# A nanobody against a Filimonas lipocalin-like domain-containing protein

Target sequence: MSVKKRLFTWMGIAAMGSFAFYACSKEEETTNGLEVYSQSVLGRWNVVYQGQFNNTDTTRDTIVGTDADFMDFGKNDTVMSNTILFGEDTSPFTILNVQRFLIGADTVHNASLVSGMLNLYIRQPLTDSTYTQWWVDLKKAD

Starting nanobody, numbered sequentially along the chain: EVQLVESGGGVVQPGGSLRLSCVASRITFDIYFMAWYRQTPGNQRDWLATIFPNGNADYADSVKGRFTVSRDNAKNTVYLQMNSLRPEDTALYYCRDERHDYWGQGTLVTVSS

All structures and binding outcomes here are computed predictions, not measurements.

## CDR2 and the end of CDR3

Is the binder mutant with Pro53 to Met in CDR2 and Asp101 to Tyr in CDR3 a gain or a loss for binding?

Result: A large predicted loss. In the starting binder, Pro53 rests against target Ala111 and Ser112, and Asp101 against target Thr59. The mutant cannot be placed reliably on the target, so contacts cannot explain the loss. The starting design remains the parent sequence, on which the next mutant is built.

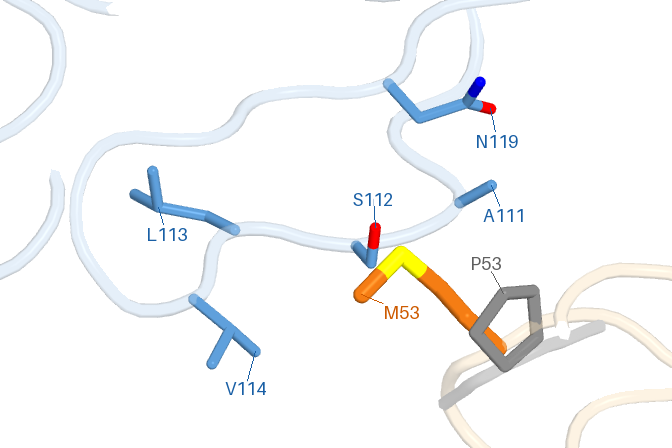
Pro53 to Met near target Ala111 and Ser112, with the old side chain gray, the new one orange and target residues blue. These views use one predicted model apiece and draw its polar contacts as dashes; the text follows the consensus of the predictions, so the two can differ.

Will Asn54 to Asp in CDR2 and His100 to Tyr in CDR3 let the binder engage the target more strongly?

Result: Yes, stronger binding is predicted, and both mutations are kept. Binder Asn54 hydrogen-bonds to the target backbone at Asn110 and Ala111, whereas Asp54 only grazes target Gln99, Tyr121 and Arg123. Binder Tyr100 settles against target Thr62, which histidine scarcely reaches. The binder also shifts, bringing its Phe29 onto target Val48 and Asp137 and its Tyr32 onto target Ser112. The gain may come from this new seating, but neither mutation can be credited alone.

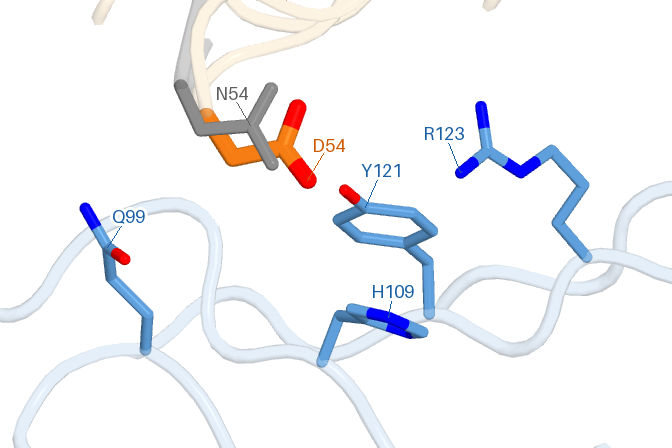
Asn54 to Asp, with target Gln99, Tyr121 and Arg123.

Would Tyr59 to Thr in CDR2 and Asp101 to Arg in CDR3 make the nanobody bind any differently from the parent sequence?

Result: Yes, far more weakly by prediction, so both are discarded. Binder Tyr59 only brushes target Ser129, while binder Asp101 now lies against target Arg60. No dependable binding position emerges for the mutant. Repulsion between two arginines is a plausible cause, though the mutation at 59 may contribute.

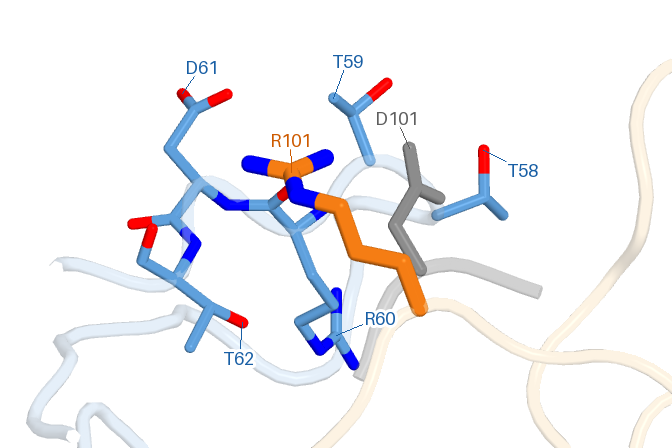
Asp101 to Arg beside the target stretch from Thr58 to Thr62.

## CDR1 and the middle of CDR3

Do Phe33 to Val in CDR1 and Arg99 to Thr in CDR3 give the target a stronger partner?

Result: No, a much weaker one is predicted, and the parent sequence stays. Binder Phe33 contacts target Tyr121, Gln133 and Trp135. Binder Arg99 also lies on Trp135, with a salt bridge to target Asp137 and a backbone hydrogen bond to target Thr62. The mutant has no reliable pose, perhaps because these short, branched side chains supply neither the aromatic surface nor the charge.

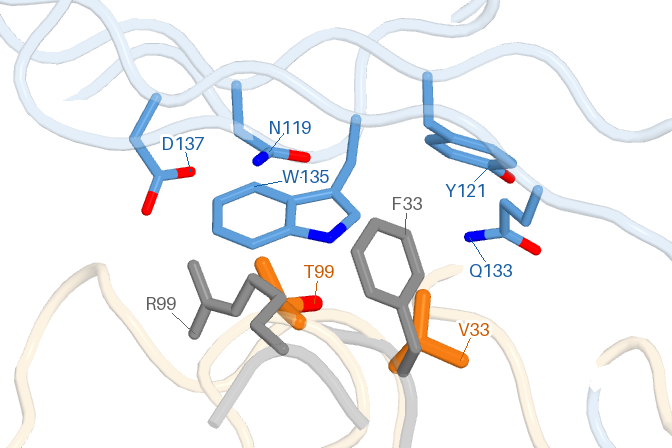
Phe33 to Val and Arg99 to Thr, with target Tyr121, Trp135 and Asp137.

How should the mutant with Tyr32 to Pro in CDR1 rank against the parent sequence?

Result: Above it in predicted binding, so Pro32 is carried forward. Binder Tyr32 touches target Ala111, Ser112 and Asn119, and proline keeps only Asn119. Elsewhere, binder Thr50 gains a hydrogen bond to target Arg123, and binder Phe29 leaves target Val48. These contacts do not clearly explain the gain; proline's restricted backbone may hold CDR1 in a suitable shape.

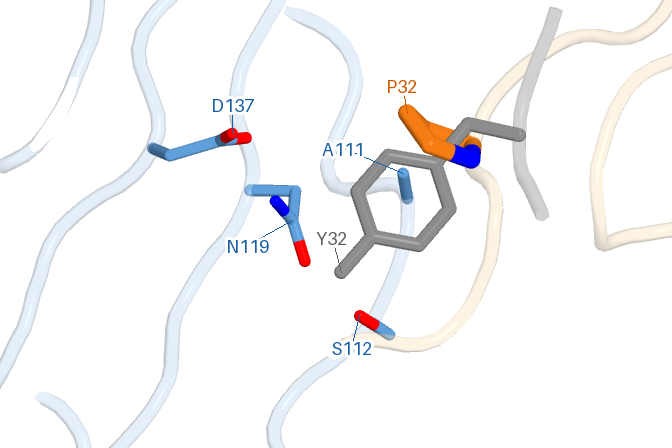
Tyr32 to Pro, with target Ala111, Ser112 and Asn119.

Is Arg99 to Asn in CDR3 a gain or a loss for binding?

Result: A predicted loss, so arginine stays. Binder Asn99 still touches target Trp135 and adds a hydrogen bond to target Gln133, but the salt bridge to target Asp137 and the backbone bond to target Thr62 disappear. Binder Phe33 also leaves Trp135. Binder Tyr100 picks up target Tyr49, Trp135 and Asp137, apparently too little to compensate.

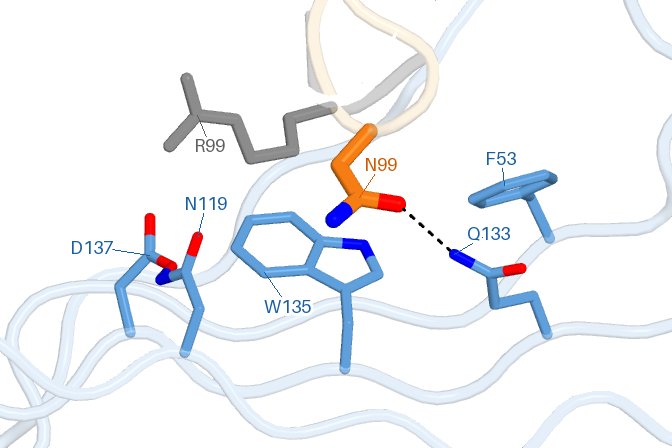
Arg99 to Asn, with target Gln133, Trp135 and Asp137.

## Binder positions 29, 50 and 100

Will Thr50 to Lys in CDR2 and Tyr100 to Ser in CDR3 let the binder engage the target more strongly?

Result: No, predicted binding is far weaker, and neither is kept. Binder Thr50 hydrogen-bonds to target Arg123 and Tyr131, and binder Tyr100 leans on target Thr62. The mutant's placement is uncertain. Lysine would bring positive charge near Arg123, and serine removes a ring, so either could be responsible.

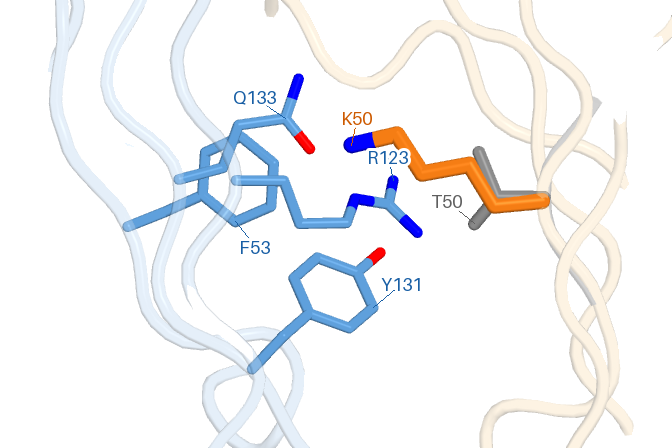
Thr50 to Lys, with target Phe53, Arg123 and Tyr131.

Would Phe29 to Ile in CDR1 and Tyr100 to Phe in CDR3 make the nanobody bind any differently?

Result: Yes, it is expected to bind more strongly, and this mutant becomes the parent sequence. Binder position 29 has no steady target contact before or after. Binder Phe100 keeps target Thr62 and adds target Tyr49, suggesting that a ring without a hydroxyl suits this spot, though Ile29 could act indirectly. Binder Phe33 gains target Ala111 and Asn119, and binder Pro53 gains target Ser112, while binder Thr50 and Phe52 ease away from target Arg123.

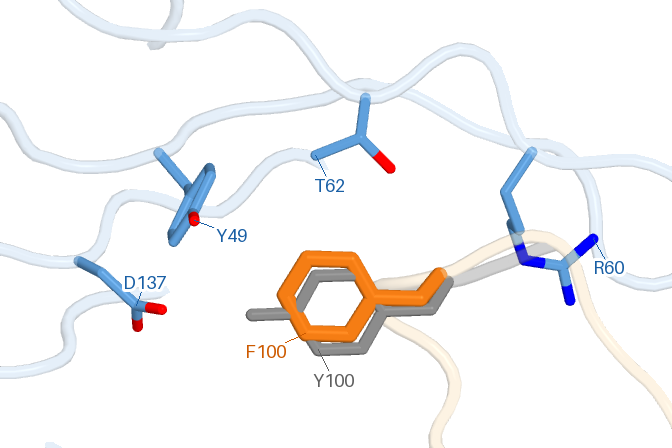
Tyr100 to Phe, with target Tyr49 and Thr62.

## The charged residues of CDR3

Do Asp30 to His in CDR1 and Arg96 to Asn in CDR3 give the target a stronger partner?

Result: No, a far weaker one is predicted, and both are dropped. Binder His30 sits more fully against target Val114 than aspartate does. Binder Arg96 hydrogen-bonds to the backbone of target Thr58 and lies along target Arg60 despite their like charges; Asn96 only hydrogen-bonds to Arg60. The binder shifts and makes some new contacts, but its Phe33 loses target Asn119 and Trp135, and its framework Tyr37 loses a hydrogen bond to Arg60. These losses may outweigh any relief of repulsion.

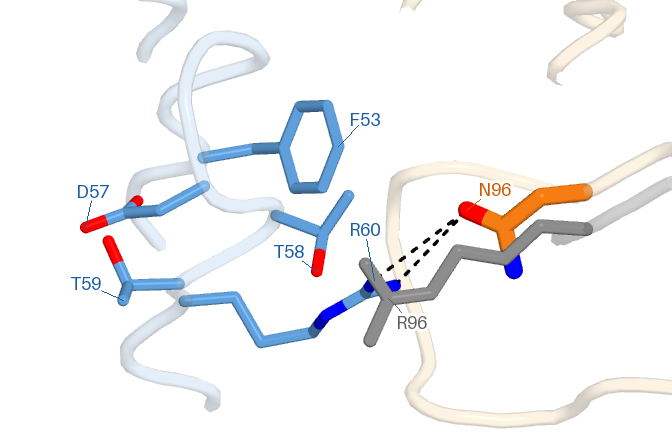
Arg96 to Asn, with target Thr58 and Arg60.

How should the mutant with Phe33 to Ile in CDR1 and Glu98 to Gln in CDR3 rank against the parent sequence?

Result: Far below it in predicted binding, so it is set aside. Binder Phe33 spans target Ala111, Asn119, Tyr121 and Trp135. Binder Glu98 forms a salt bridge and a backbone hydrogen bond with target Arg60, and also contacts target Phe53 and Tyr131. With no trustworthy model of the mutant complex, the missing ring and the missing charge are both possible causes.

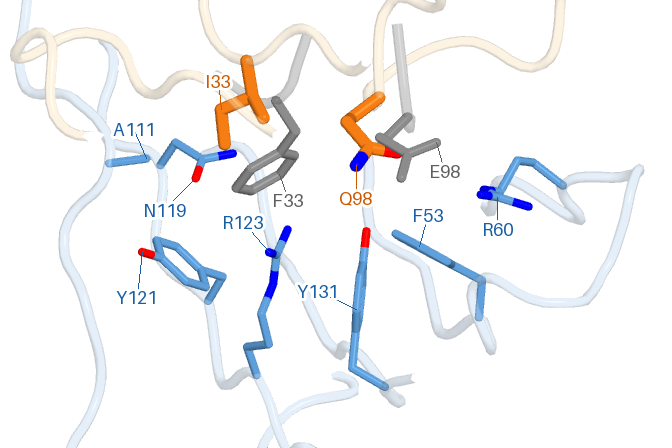
Phe33 to Ile and Glu98 to Gln, with target Arg60, Tyr121 and Tyr131.

Is Arg99 to Val in CDR3 a gain or a loss for binding?

Result: A large predicted loss, and arginine is retained. The mutant has no convincing bound position. Valine cannot form the salt bridge to target Asp137 and is probably too short to cover target Trp135 as arginine does. Here a single mutation accounts for the whole loss.

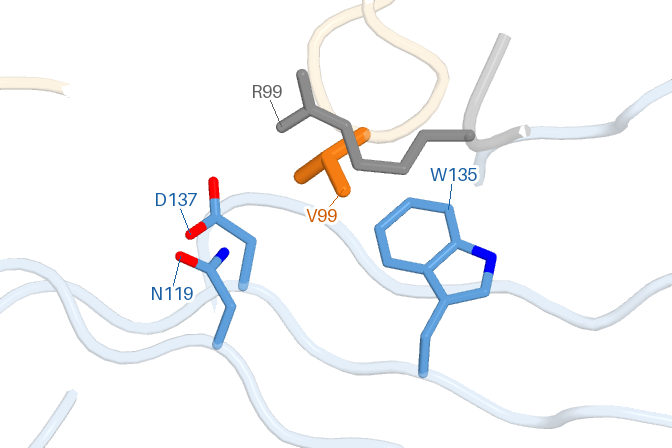
Arg99 to Val, with target Asn119, Trp135 and Asp137.

Will Arg96 to Trp in CDR3 let the binder engage the target more strongly?

Result: No, computed binding is much weaker, and the parent sequence stands. Binder Trp96 rests on target Thr58 and Arg60 but lacks arginine's hydrogen bond to the Thr58 backbone. The binder moves: its Phe33 loses target Trp135, its Pro53 loses target Ser112, and its Tyr37 loses the bond to Arg60. The resemblance to the Asn96 mutant suggests that Arg96 helps position the whole binder.

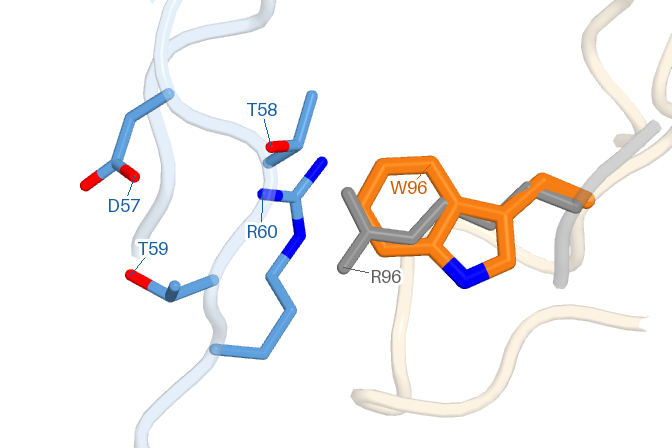
Arg96 to Trp beside the target stretch from Asp57 to Arg60.

## The face of the target's strands

Would Thr50 to Trp, Pro53 to Asn and Asn56 to Ser, all in CDR2, make the nanobody bind any differently?

Result: Yes, more strongly by prediction, and all three are kept. Binder Thr50 by now only skims target Arg123 and Tyr131, whereas Trp50 spreads across target Phe53, Asn54, Asn55, Tyr131 and Gln133. Binder Asn53 trades proline's packing for a hydrogen bond to the backbone of target Ala111, and position 56 stays peripheral. The binder shifts, bringing its Phe33 and Phe52 onto target Phe53 and taking its Trp47 off target Ser129 and Tyr131. The enlarged aromatic cluster plausibly helps, but no mutant separates the three mutations.

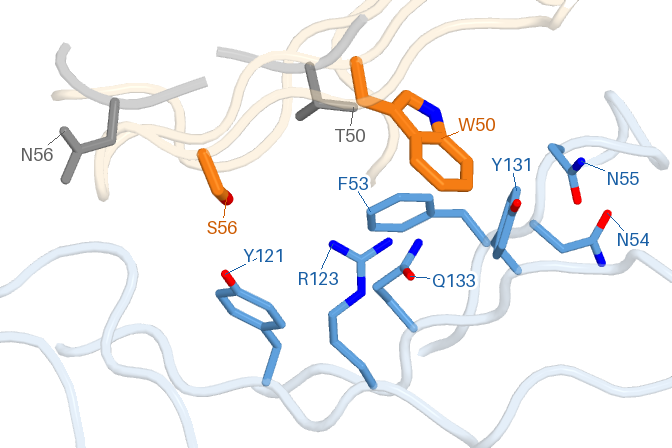
Thr50 to Trp and Asn56 to Ser, with target Phe53, Tyr121 and Tyr131.

Do Pro32 to Ile in CDR1 and Arg99 to Tyr in CDR3 give the target a stronger partner?

Result: No, a much weaker one is expected, and neither is adopted. Binder Pro32 touches target Asn119, and binder Arg99 still pairs with target Asp137. The mutant cannot be positioned with confidence. Losing that charge pair fits the other results at 99, although a loosened CDR1 could also matter.

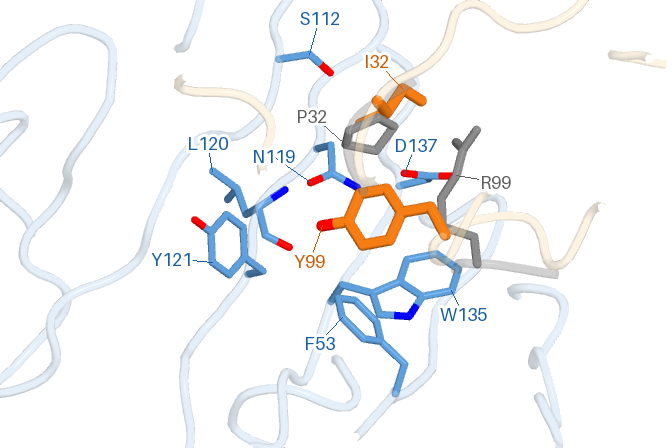
Pro32 to Ile and Arg99 to Tyr, with target Asn119, Trp135 and Asp137.

How should the mutant with Phe33 to Asp in CDR1 and Trp50 to Phe in CDR2 rank against the parent sequence?

Result: Far below it in predicted binding, so both are discarded. Binder Phe33 and Trp50 together cover target Phe53, Tyr121, Tyr131 and Trp135, and the mutant yields no reliable complex. Burying aspartate among these rings would probably be costly, and the smaller ring at 50 may cover less surface.

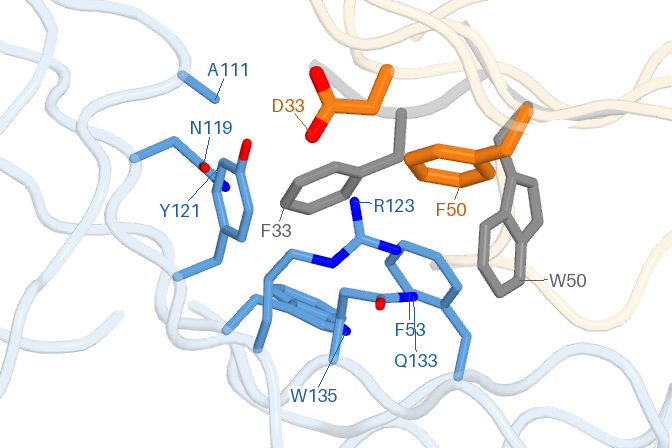
Phe33 to Asp and Trp50 to Phe, with target Phe53, Tyr121 and Trp135.

Are Phe33 to Trp in CDR1, Asp54 to Leu in CDR2 and Arg96 to Lys in CDR3 together a gain or a loss?

Result: A large predicted loss, leaving the parent sequence unchanged. Binder Trp33 keeps target Phe53 and Trp135 but exchanges target Asn119 and Tyr121 for Ala111. Binder Leu54 lies against target Asn110 to Ser112, giving up aspartate's hydrogen bonds with target Gln99 and Tyr121. Binder Lys96 keeps a like charge near target Arg60 without the bond to target Thr58, and binder Trp50 loses target Asn54 and Asn55. Any of the three mutations could contribute.

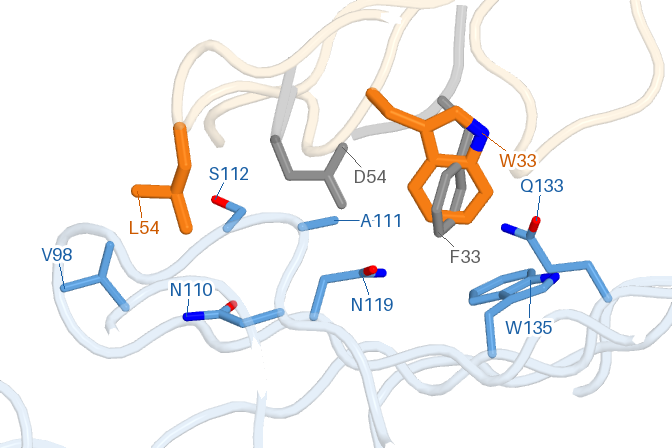
Phe33 to Trp and Asp54 to Leu, with target Asn110, Ala111 and Trp135.

## The whole interface

The best design carries Phe29 to Ile, Tyr32 to Pro, Thr50 to Trp, Pro53 to Asn, Asn54 to Asp, Asn56 to Ser and His100 to Phe. Its interface is modelled with confidence, and its predicted binding is far better than the starting design's.

Final sequence: EVQLVESGGGVVQPGGSLRLSCVASRITIDIPFMAWYRQTPGNQRDWLAWIFNDGSADYADSVKGRFTVSRDNAKNTVYLQMNSLRPEDTALYYCRDERFDYWGQGTLVTVSS

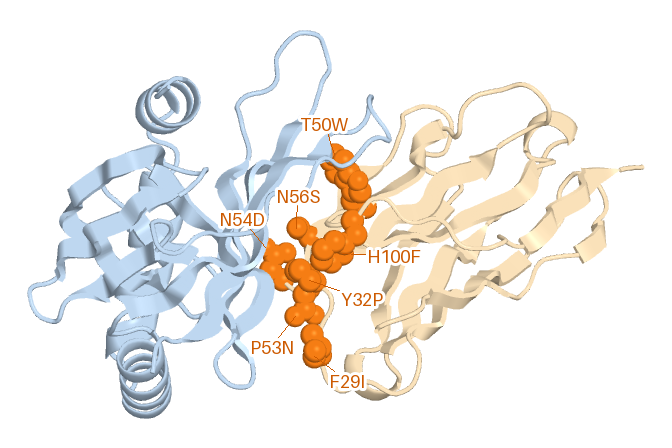
The final complex, with the target pale blue, the binder pale orange and side chains that differ from the start as orange spheres.

The predictions favor aromatic side chains over the target's strands: binder Phe33, Trp50 and Phe52 against target Phe53, Tyr121, Tyr131 and Trp135, and binder Phe100 against target Tyr49. Around them, they favor proline at binder position 32 and small hydrogen-bonding residues at 53 and 54. Of these, only Pro32 is tested alone, and Phe52 is never varied.

In CDR3, they favor long, charged side chains: Arg96 reaching the backbone of target Thr58, Arg99 pairing with target Asp137 and, less certainly, Glu98 pairing with target Arg60. They argue most directly against replacing either arginine, even where a nearby like charge looks unfavorable. Combined mutants also suggest avoiding small or charged residues at binder position 33 and positive charges at 50 and 101, both near target arginines.